# Refining a nanobody against ribosomal protein bL12

The target was bL12, a protein of the large subunit of the bacterial ribosome. The site covered a helical stretch, the adjoining loops and neighbouring strands, where nonpolar side chains lay beside charged ones.

Target sequence: MSLTNEQIVDAIAEKSLMEVMELVKAIEEKFGVSAAAPVAAAAAGPAAVVEEQTEFTVVLTSPGANKVAAIKAVRGVTGLGLKEAKDLTEAGGILKEGVSKDEAEKIKKEMTEAGATVEVK

Starting nanobody: QVQLVESGGGLVQAGGSLRLSCAASGSTFSLYYMGWYRQAPGKQRDFLAVITRSGDPYYADSVKGRFTISRDNAKNTAYLQMNSLKVEDTAVYYCAAQESERGAYYYWGQGTQVTVSS

The predicted pose of the binder on its target:
């Protein structure tokens, strides 16, 4: 008796996350492979297109010497109120997550002009 | 609101290692960015590291390569593995949660003392 691909997908869709993880382990054991292993044939194809990162995170690591300028820049970048922008500026932390490369570079420029140090990756 | 409790501080010789833990309760831990900070006597609080909700770490240059931040969302805990400790690392270490939904609103632990002797 053979299950169709649709029947298999329907059964998986009814499972919890934990149950799906257990299924993956059972599949790995039955076939003697790791689900995390790359497909060797795909790796042997033409040189992989370098996938350009499209979403970036911008982190304030130091406010620099001019806290007033840094706070103003943080407010402009984040839209936060004064208290929240001051708290973020003084502590450091994530300014933006999930932004384009162009937006991340704009934020880095604005923060650097205010004297702050920012990491983008 | 989240409540944070640091642990794992203590006395260690220079060159040694410590692992700090930050246990969270009272809110959904996976919604926060988690960070580690320190404050030496008479100095301002320094940023050390932050880790995103999905586990991407970021470090201050002063600790890059020596400190590793991590998180375990199933245990509601963030960690700071500190290696190659120096006397200059002596400080009170704080963890903090940065709330992404309400902007950069920080919740702070009470701190744990780390003392590095030569």
């Amino acid at each position: 008796m053979s299950l169709t691909n649709e029947q298999i997908v329907d059964a998986i869709a009814e499972k919890s996350l934990m149950e799906v993880m257990e299924l993956v382990k059972a599949i790995e054991e039955k076939f003697g492979v790791s689900a995390a292993a790359p497909v060797a044939a795909a790796a042997a194809g033409p040189a992989a297109v370098v996938e350009e990162q499209t979403e970036f995170t911008v982190v304030l690591t130091s406010p620099g010497a001019n806290k007033v300028a840094a706070i103003k820049a943080v407010r402009g970048v984040t839209g936060l109120g004064l208290k929240e922008a001051k708290d973020l500026t003084e502590a450091g932390g994530i300014l933006k997550e999930g932004v384009s490369k162009d937006e991340a570079e704009k934020i880095k420029k604005e923060m650097t002009e205010a004297g702050a140090t920012v990491e983008v990756k | 609101q989240v409540q944070l409790v640091e642990s794992g501080g203590g006395l260690v010789q220079a060159g040694g290692s410590l692992r700090l833990s930050c246990a969270a309760s009272g809110s959904t831990f996976s919604l926060y960015y988690m960070g580690w900070y320190r404050q030496a006597p008479g100095k301002q609080r320094d940023f050390l590291a932050v880790i995103t909700r999905s586990g991407d770490p970021y470090y201050a240059d002063s600790v890059k390569g020596r400190f590793t931040i991590s998180r375990d969302n199933a245990k509601n805990t963030a960690y700071l593995q500190m290696n190659s400790l120096k006397v200059e690392d002596t400080a009170v270490y704080y963890c903090a949660a940065q709330e992404s939904e309400r902007g950069a609103y920080y919740y702070w632990g009470q701190g744990t003392q780390v003392t590095v002797s030569s």

Numbering runs sequentially along each chain rather than by an antibody scheme. All structures and outcomes here were computed, and none was measured in a laboratory. Each round mutated the parent, meaning the best design so far, and was compared with it. Target residues are labelled as such, and all others belong to the nanobody.

## The CDR loops across the target's strands and helix

Round 1 tried R53H+Y106S. In CDR2, R53 formed a salt bridge with target E97. In CDR3, Y106 lay against target L88 and A91 and hydrogen-bonded to the backbone of target G92. Predicted binding was much weaker, and no reliable complex emerged. Histidine is usually uncharged and serine is far smaller than tyrosine, so either substitution may have cost an interaction.

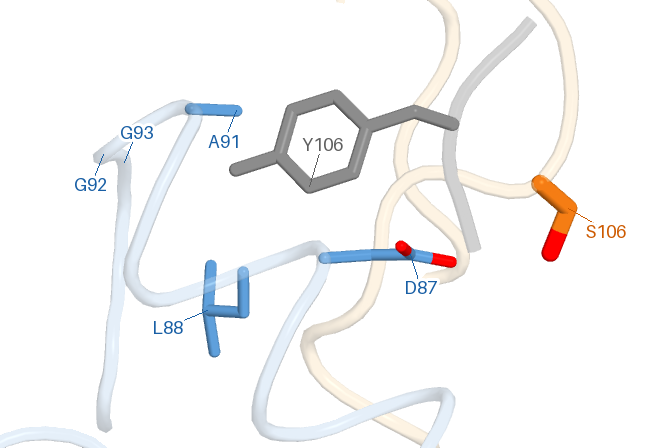
Y106S beside target L88, A91 and G92, with the old side chain gray, the new one orange and the target's residues blue. Here and below, any dashes link polar atoms that lie close in one sampled model; only those that persist from model to model count as bonds in the text.

Round 2 made P57D+Q98W. The backbone of P57 in CDR2 hydrogen-bonded to target K121, while Q98 in CDR3 touched target I94 and bonded to its backbone. The variant scored far below the parent and could not be placed with confidence. Tryptophan may have been too bulky for the glutamine's niche, or losing proline may have loosened CDR2.

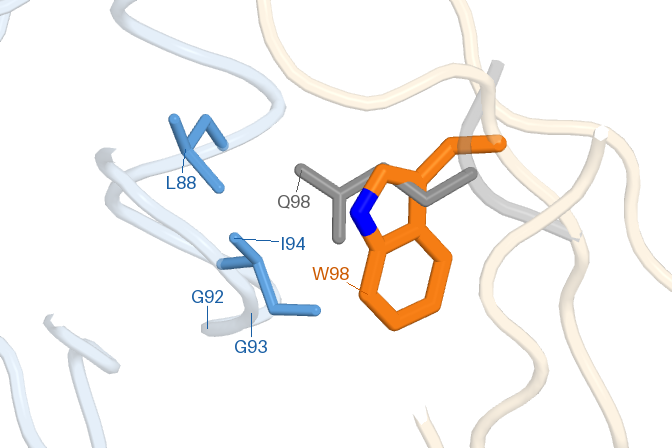
Q98W near target G93 and I94, overlaid on the parent's pose.

Round 3 combined Y33L+Y58Q+A104P. Y33 in CDR1 touched target I94 and hydrogen-bonded to target E97. Y58 in CDR2 spread over target T57, V59, E119 and K121, and A104 in CDR3 met target L88. The set was predicted to impair binding severely, leaving the pose uncertain. Two rings had gone and proline constrained the loop, so the cause was ambiguous.

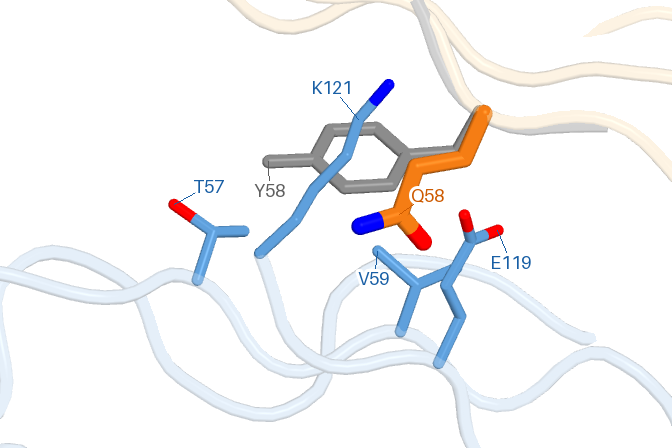
Y58Q with target T57, V59, E119 and K121, overlaid on the parent's pose.

In round 4, P57Q+Y58E replaced the CDR2 pair that reached target K121 and the adjacent strand surface. Predicted binding fell steeply, with no dependable pose. Glutamate offered no flat face for packing and might have been repelled by target E119.

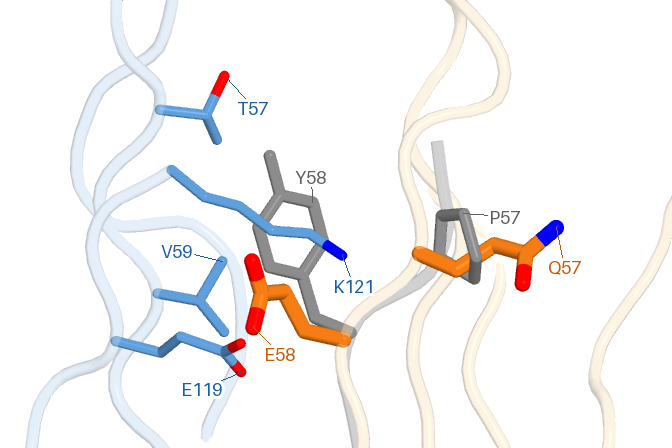
P57Q and Y58E near target V59, E119 and K121, superimposed on the parent's pose.

Round 5 introduced V50G+Q98I. V50 in CDR2 rested on target V59 and I94, and Q98 bonded to the backbone of the latter. This design scored far below the parent and lacked a convincing placement. Glycine probably left a gap over the nonpolar patch, and isoleucine's side chain could not form hydrogen bonds.

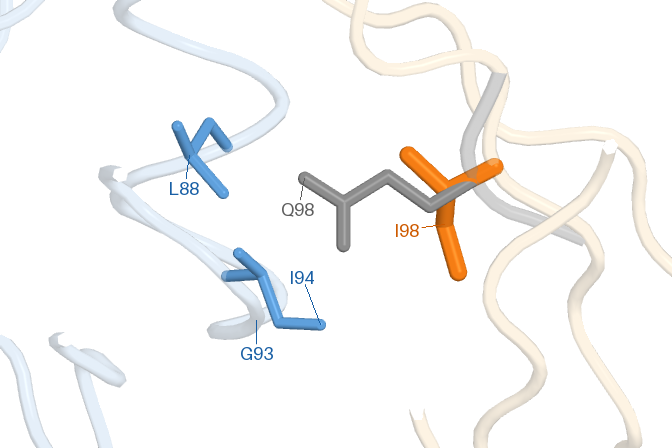
Q98I near target L88, G93 and I94, superimposed on the parent's pose.

Round 6 tested Y59F+A104S. Y59 in CDR2 only grazed target T61 and E119, while A104 touched target L88. Predicted binding was stronger, and both mutations were carried forward. F59 made a backbone hydrogen bond to target E119, and S104 kept the alanine's contact. Since the new bond came from the main chain, a subtle repositioning of CDR2 may have helped.

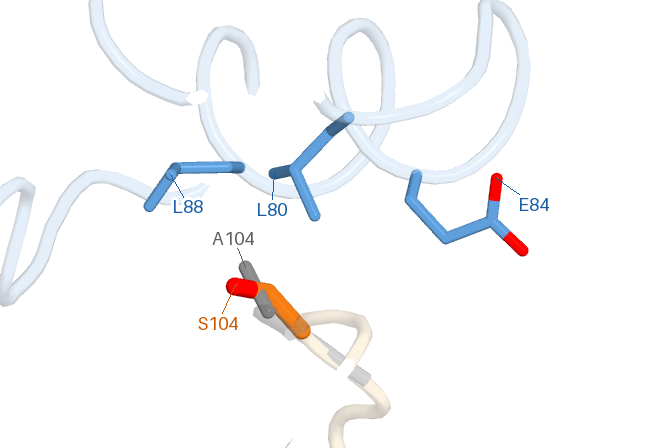
A104S beside target L80, E84 and L88.

Round 7 changed CDR3 with Y105K+Y106F. Y105 had no persistent target contact, whereas Y106 had both its ring packing and its bond to target G92. The pair was predicted to improve binding and became the new parent. K105 also stayed clear of the target, F106 kept the packing without the bond, and S104 now touched target L80. The ring apparently mattered more than its hydroxyl, although the contacts did not fully explain the gain.

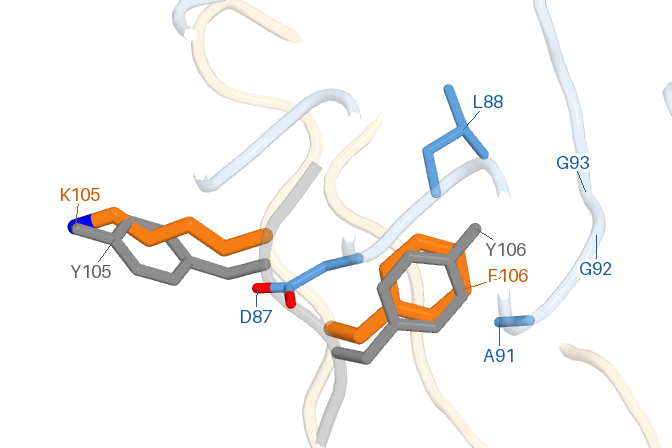
Y105K and Y106F, with target L88, A91 and G92.

## The strand face and the surroundings of target I94

Round 8 applied Y58L+Q98F+G103I. Y58 covered the target's strands, Q98 held the backbone of target I94, and G103 in CDR3 brushed target L80 and E84. The variant scored far lower, with no trustworthy pose. Greater hydrophobicity evidently did not suffice, perhaps because shape and a hydrogen bond were sacrificed.

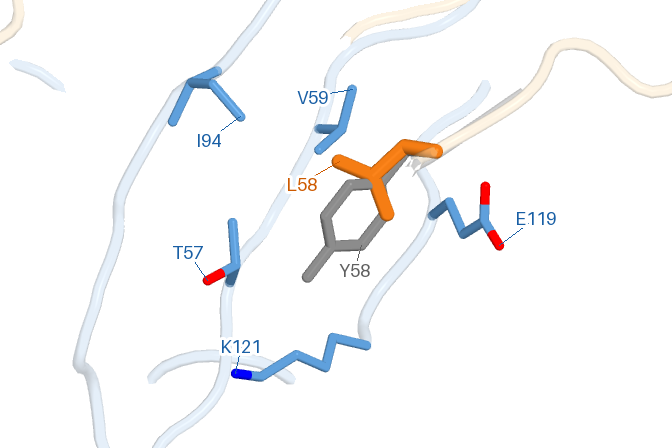
Y58L with target T57, V59, E119 and K121, overlaid on the parent's pose.

Round 9 paired Y33G+Y58F, altering the tyrosine on target I94 and E97 and the one on the strand face. Predicted binding was essentially unchanged, and the parent was retained. G33 scarcely reached target I94, while F58 preserved the tyrosine's packing. This suggested that the ring at 33 and the hydroxyl at 58 were dispensable, unless their effects cancelled.

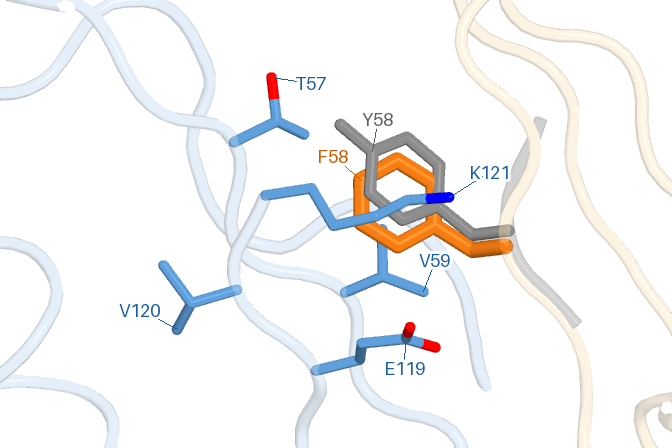
Y58F against target T57, V59, E119 and K121.

Round 10 brought together Y33G+S100Y+F106Y. Y33 still contacted target I94 and E97, S100 in CDR3 had no stable contact, and F106 lay on target L88 and A91. The design scored above the parent and replaced it.

With G33 hardly touching the target, Y100 took over the packing on target I94 and E97 and the hydrogen bond to the glutamate. Y106 regained its bond to target G92. T52 in CDR2 now met target I94 and Q98 reached target G93, while R53 lost its salt bridge. Removing one tyrosine plausibly made room for another from a different loop, though no single mutation could be credited.

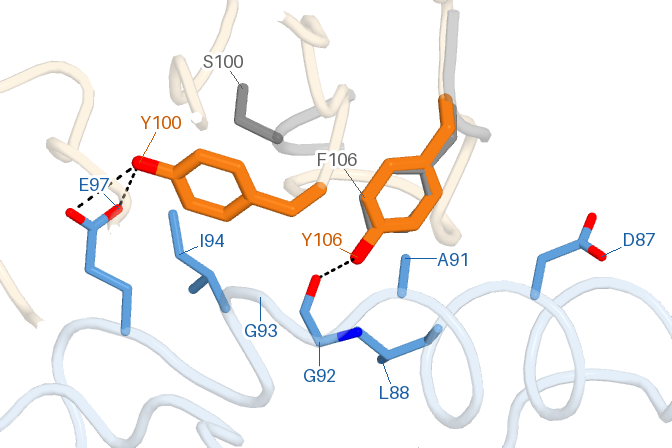
S100Y and F106Y with target L88, A91, G92, I94 and E97.

Round 11 tried V50L+Q98N, changing the valine on target V59 and I94 and the glutamine on target G93 and I94. Predicted binding was far weaker, and the placement was unresolved. Both swaps preserved chemical character, so geometry was the likely problem: leucine is longer than valine, and asparagine is shorter than glutamine.

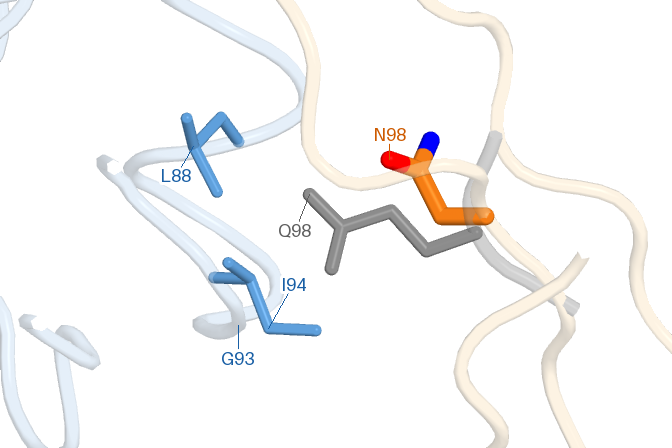
Q98N near target G93 and I94, superimposed on the parent's pose.

## The rim of the site and the CDR3 contacts

Round 12 made P57M+G103V. P57 bonded through its backbone to target K121, and G103 skimmed target L80 and E84. The variant scored below the parent. Neither new side chain added packing. The R53 salt bridge returned, but E101 in CDR3 approached the like-charged target E97, which may have been unfavourable.

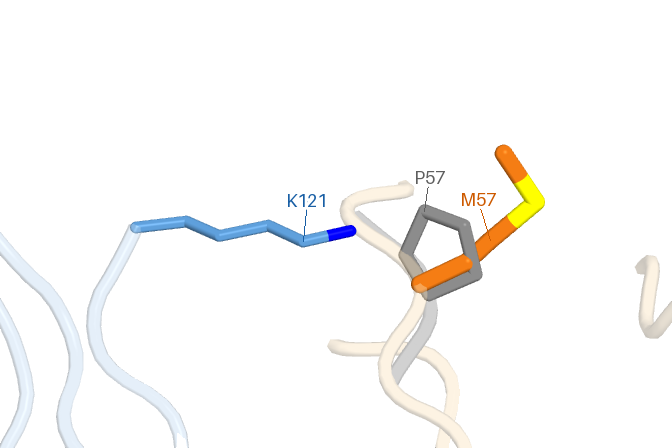
P57M beside target K121.

In round 13, V50I+S104F enlarged the valine on target V59 and I94 and the serine on target L80. The pair was predicted to impair binding. I50 kept the same partners, and F104 extended onto target E84, D87 and L88, while E101 again neared target E97. That repulsion, or a nonpolar ring against acidic groups, may have outweighed the added packing.

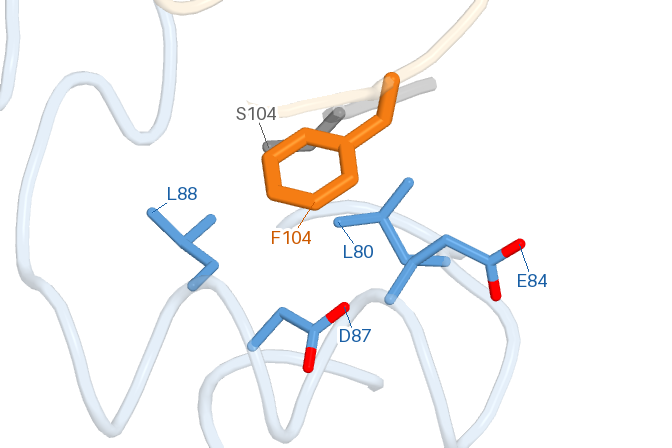
S104F among target L80, E84, D87 and L88.

Round 14 tested G103L+Y106W. G103 lay loosely by target L80 and E84, and Y106 contacted target L88, A91 and G92. Predicted binding weakened sharply. L103 grazed target I94 and L95 instead, W106 kept the packing but lacked the hydrogen bond, and T52 left target I94. Framework Q44 bonded to target K67, and R102 paired with target E84. Because F106 had been tolerated without that hydrogen bond, displacement by the bulkier residues seemed the likelier cause.

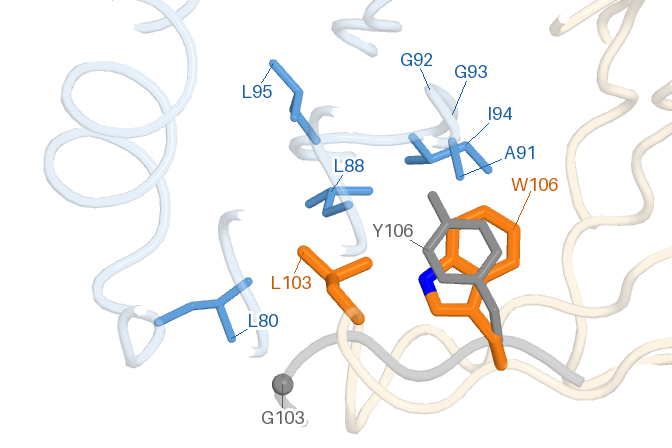
G103L and Y106W with target L88, A91, I94 and L95.

Round 15 introduced Y100S+G103S, replacing the tyrosine on target I94 and E97 and the glycine near target L80 and E84. It scored below the parent. S100 made no lasting contact, S103 remained marginal, and Q98 lost target G93. R53 recovered its salt bridge, and E101 touched target K96 and bonded to the backbone of target E97. These gains apparently could not replace the ring.

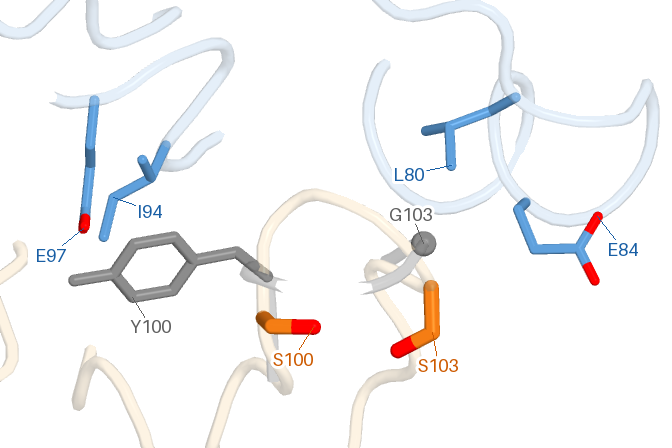
Y100S and G103S with target L80, E84, I94 and E97.

## The nonpolar patch and target E97

Round 16 combined V50A+Y58F+Y100W. V50 bridged target V59 and I94, Y58 covered the strands, and Y100 spanned target I94 and E97. Predicted binding was much weaker. A50 lost target V59, which framework F47 now touched, and W100 lay on target K96 and E97 without the hydrogen bond. The T52, Q98–target G93 and S104 contacts disappeared, although R53 re-formed its salt bridge. F58 packed as in round 9, pointing suspicion at the other two mutations.

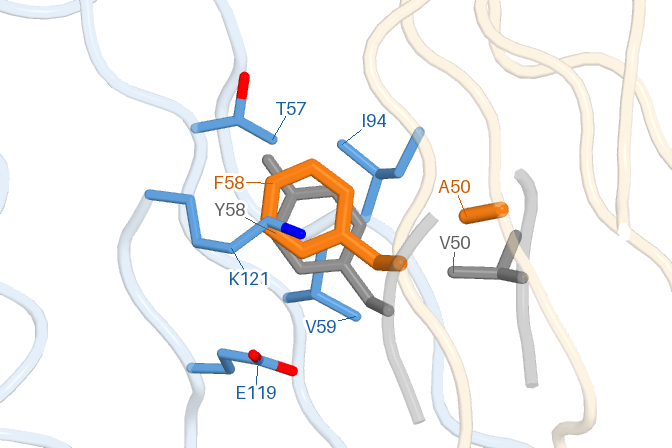
V50A and Y58F with target T57, V59, I94, E119 and K121.

Round 17 applied V50F+Y100K+S104Y to the residues on target V59 and I94, target I94 and E97, and target L80, respectively. The design scored far below the parent. K100 formed a salt bridge with target E97, and Y104 reached target L88 and the backbone of target L95. However, F50 traded target V59 for G93, framework Y37 moved its bond from target G92 to A91, F47 lost target G92, and Y58 lost target T57. The added bulk probably shifted the whole interface.

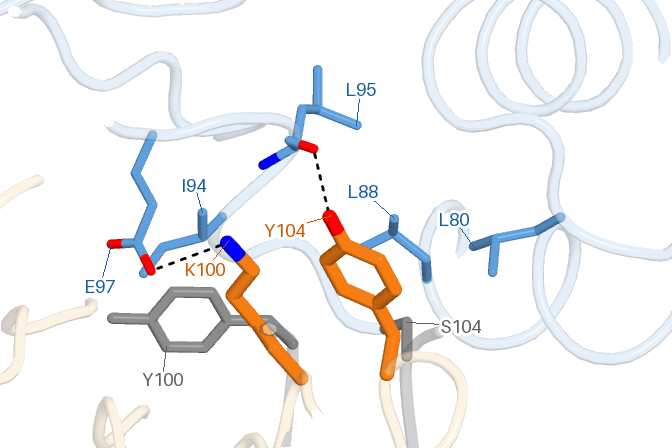
Y100K and S104Y with target L80, L88, I94, L95 and E97.

## What this target wants from a binder

The best design came from round 10 and differed from the start by Y33G+Y59F+S100Y+A104S+Y105K. Its predicted binding was far stronger than the starting nanobody's, and its modelled interface was confident.

Final nanobody: QVQLVESGGGLVQAGGSLRLSCAASGSTFSLYGMGWYRQAPGKQRDFLAVITRSGDPYFADSVKGRFTISRDNAKNTAYLQMNSLKVEDTAVYYCAAQEYERGSKYYWGQGTQVTVSS

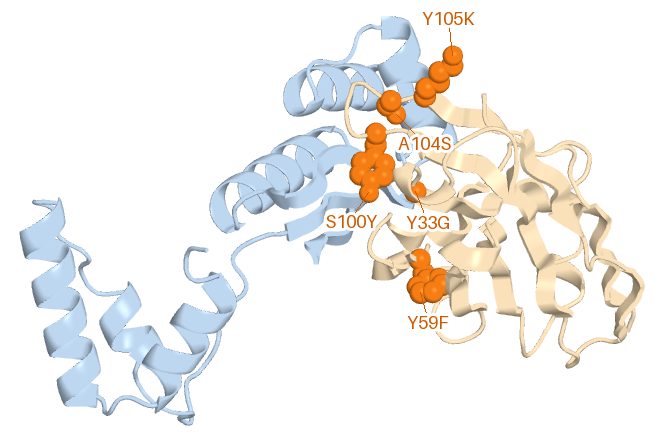
The final complex, with the target pale blue, the nanobody pale orange and the changed side chains as orange spheres.

Every round changed several residues, so preferences at single positions remained inferences. The predictions favoured a compact valine at 50 over target V59 and I94, and glutamine at 98 to reach the backbone of target I94. They favoured tyrosine or phenylalanine at 58 on the strands and at 106 on target L88 and A91. Tyrosine at 100, paired with glycine at 33, supplied both packing on target I94 and a hydrogen bond to target E97.

Around these, P57, T52 and framework Y37, F47 and W108 completed the surface, with K64 forming a salt bridge to target E119. The predictions favoured keeping 103 and 104 small. They disfavoured variants that resized 50, replaced Q98, removed the ring at 58, put tryptophan at 100 or 106, or brought E101 close to target E97. Extra salt bridges did not rescue predicted binding when the central packing was disturbed.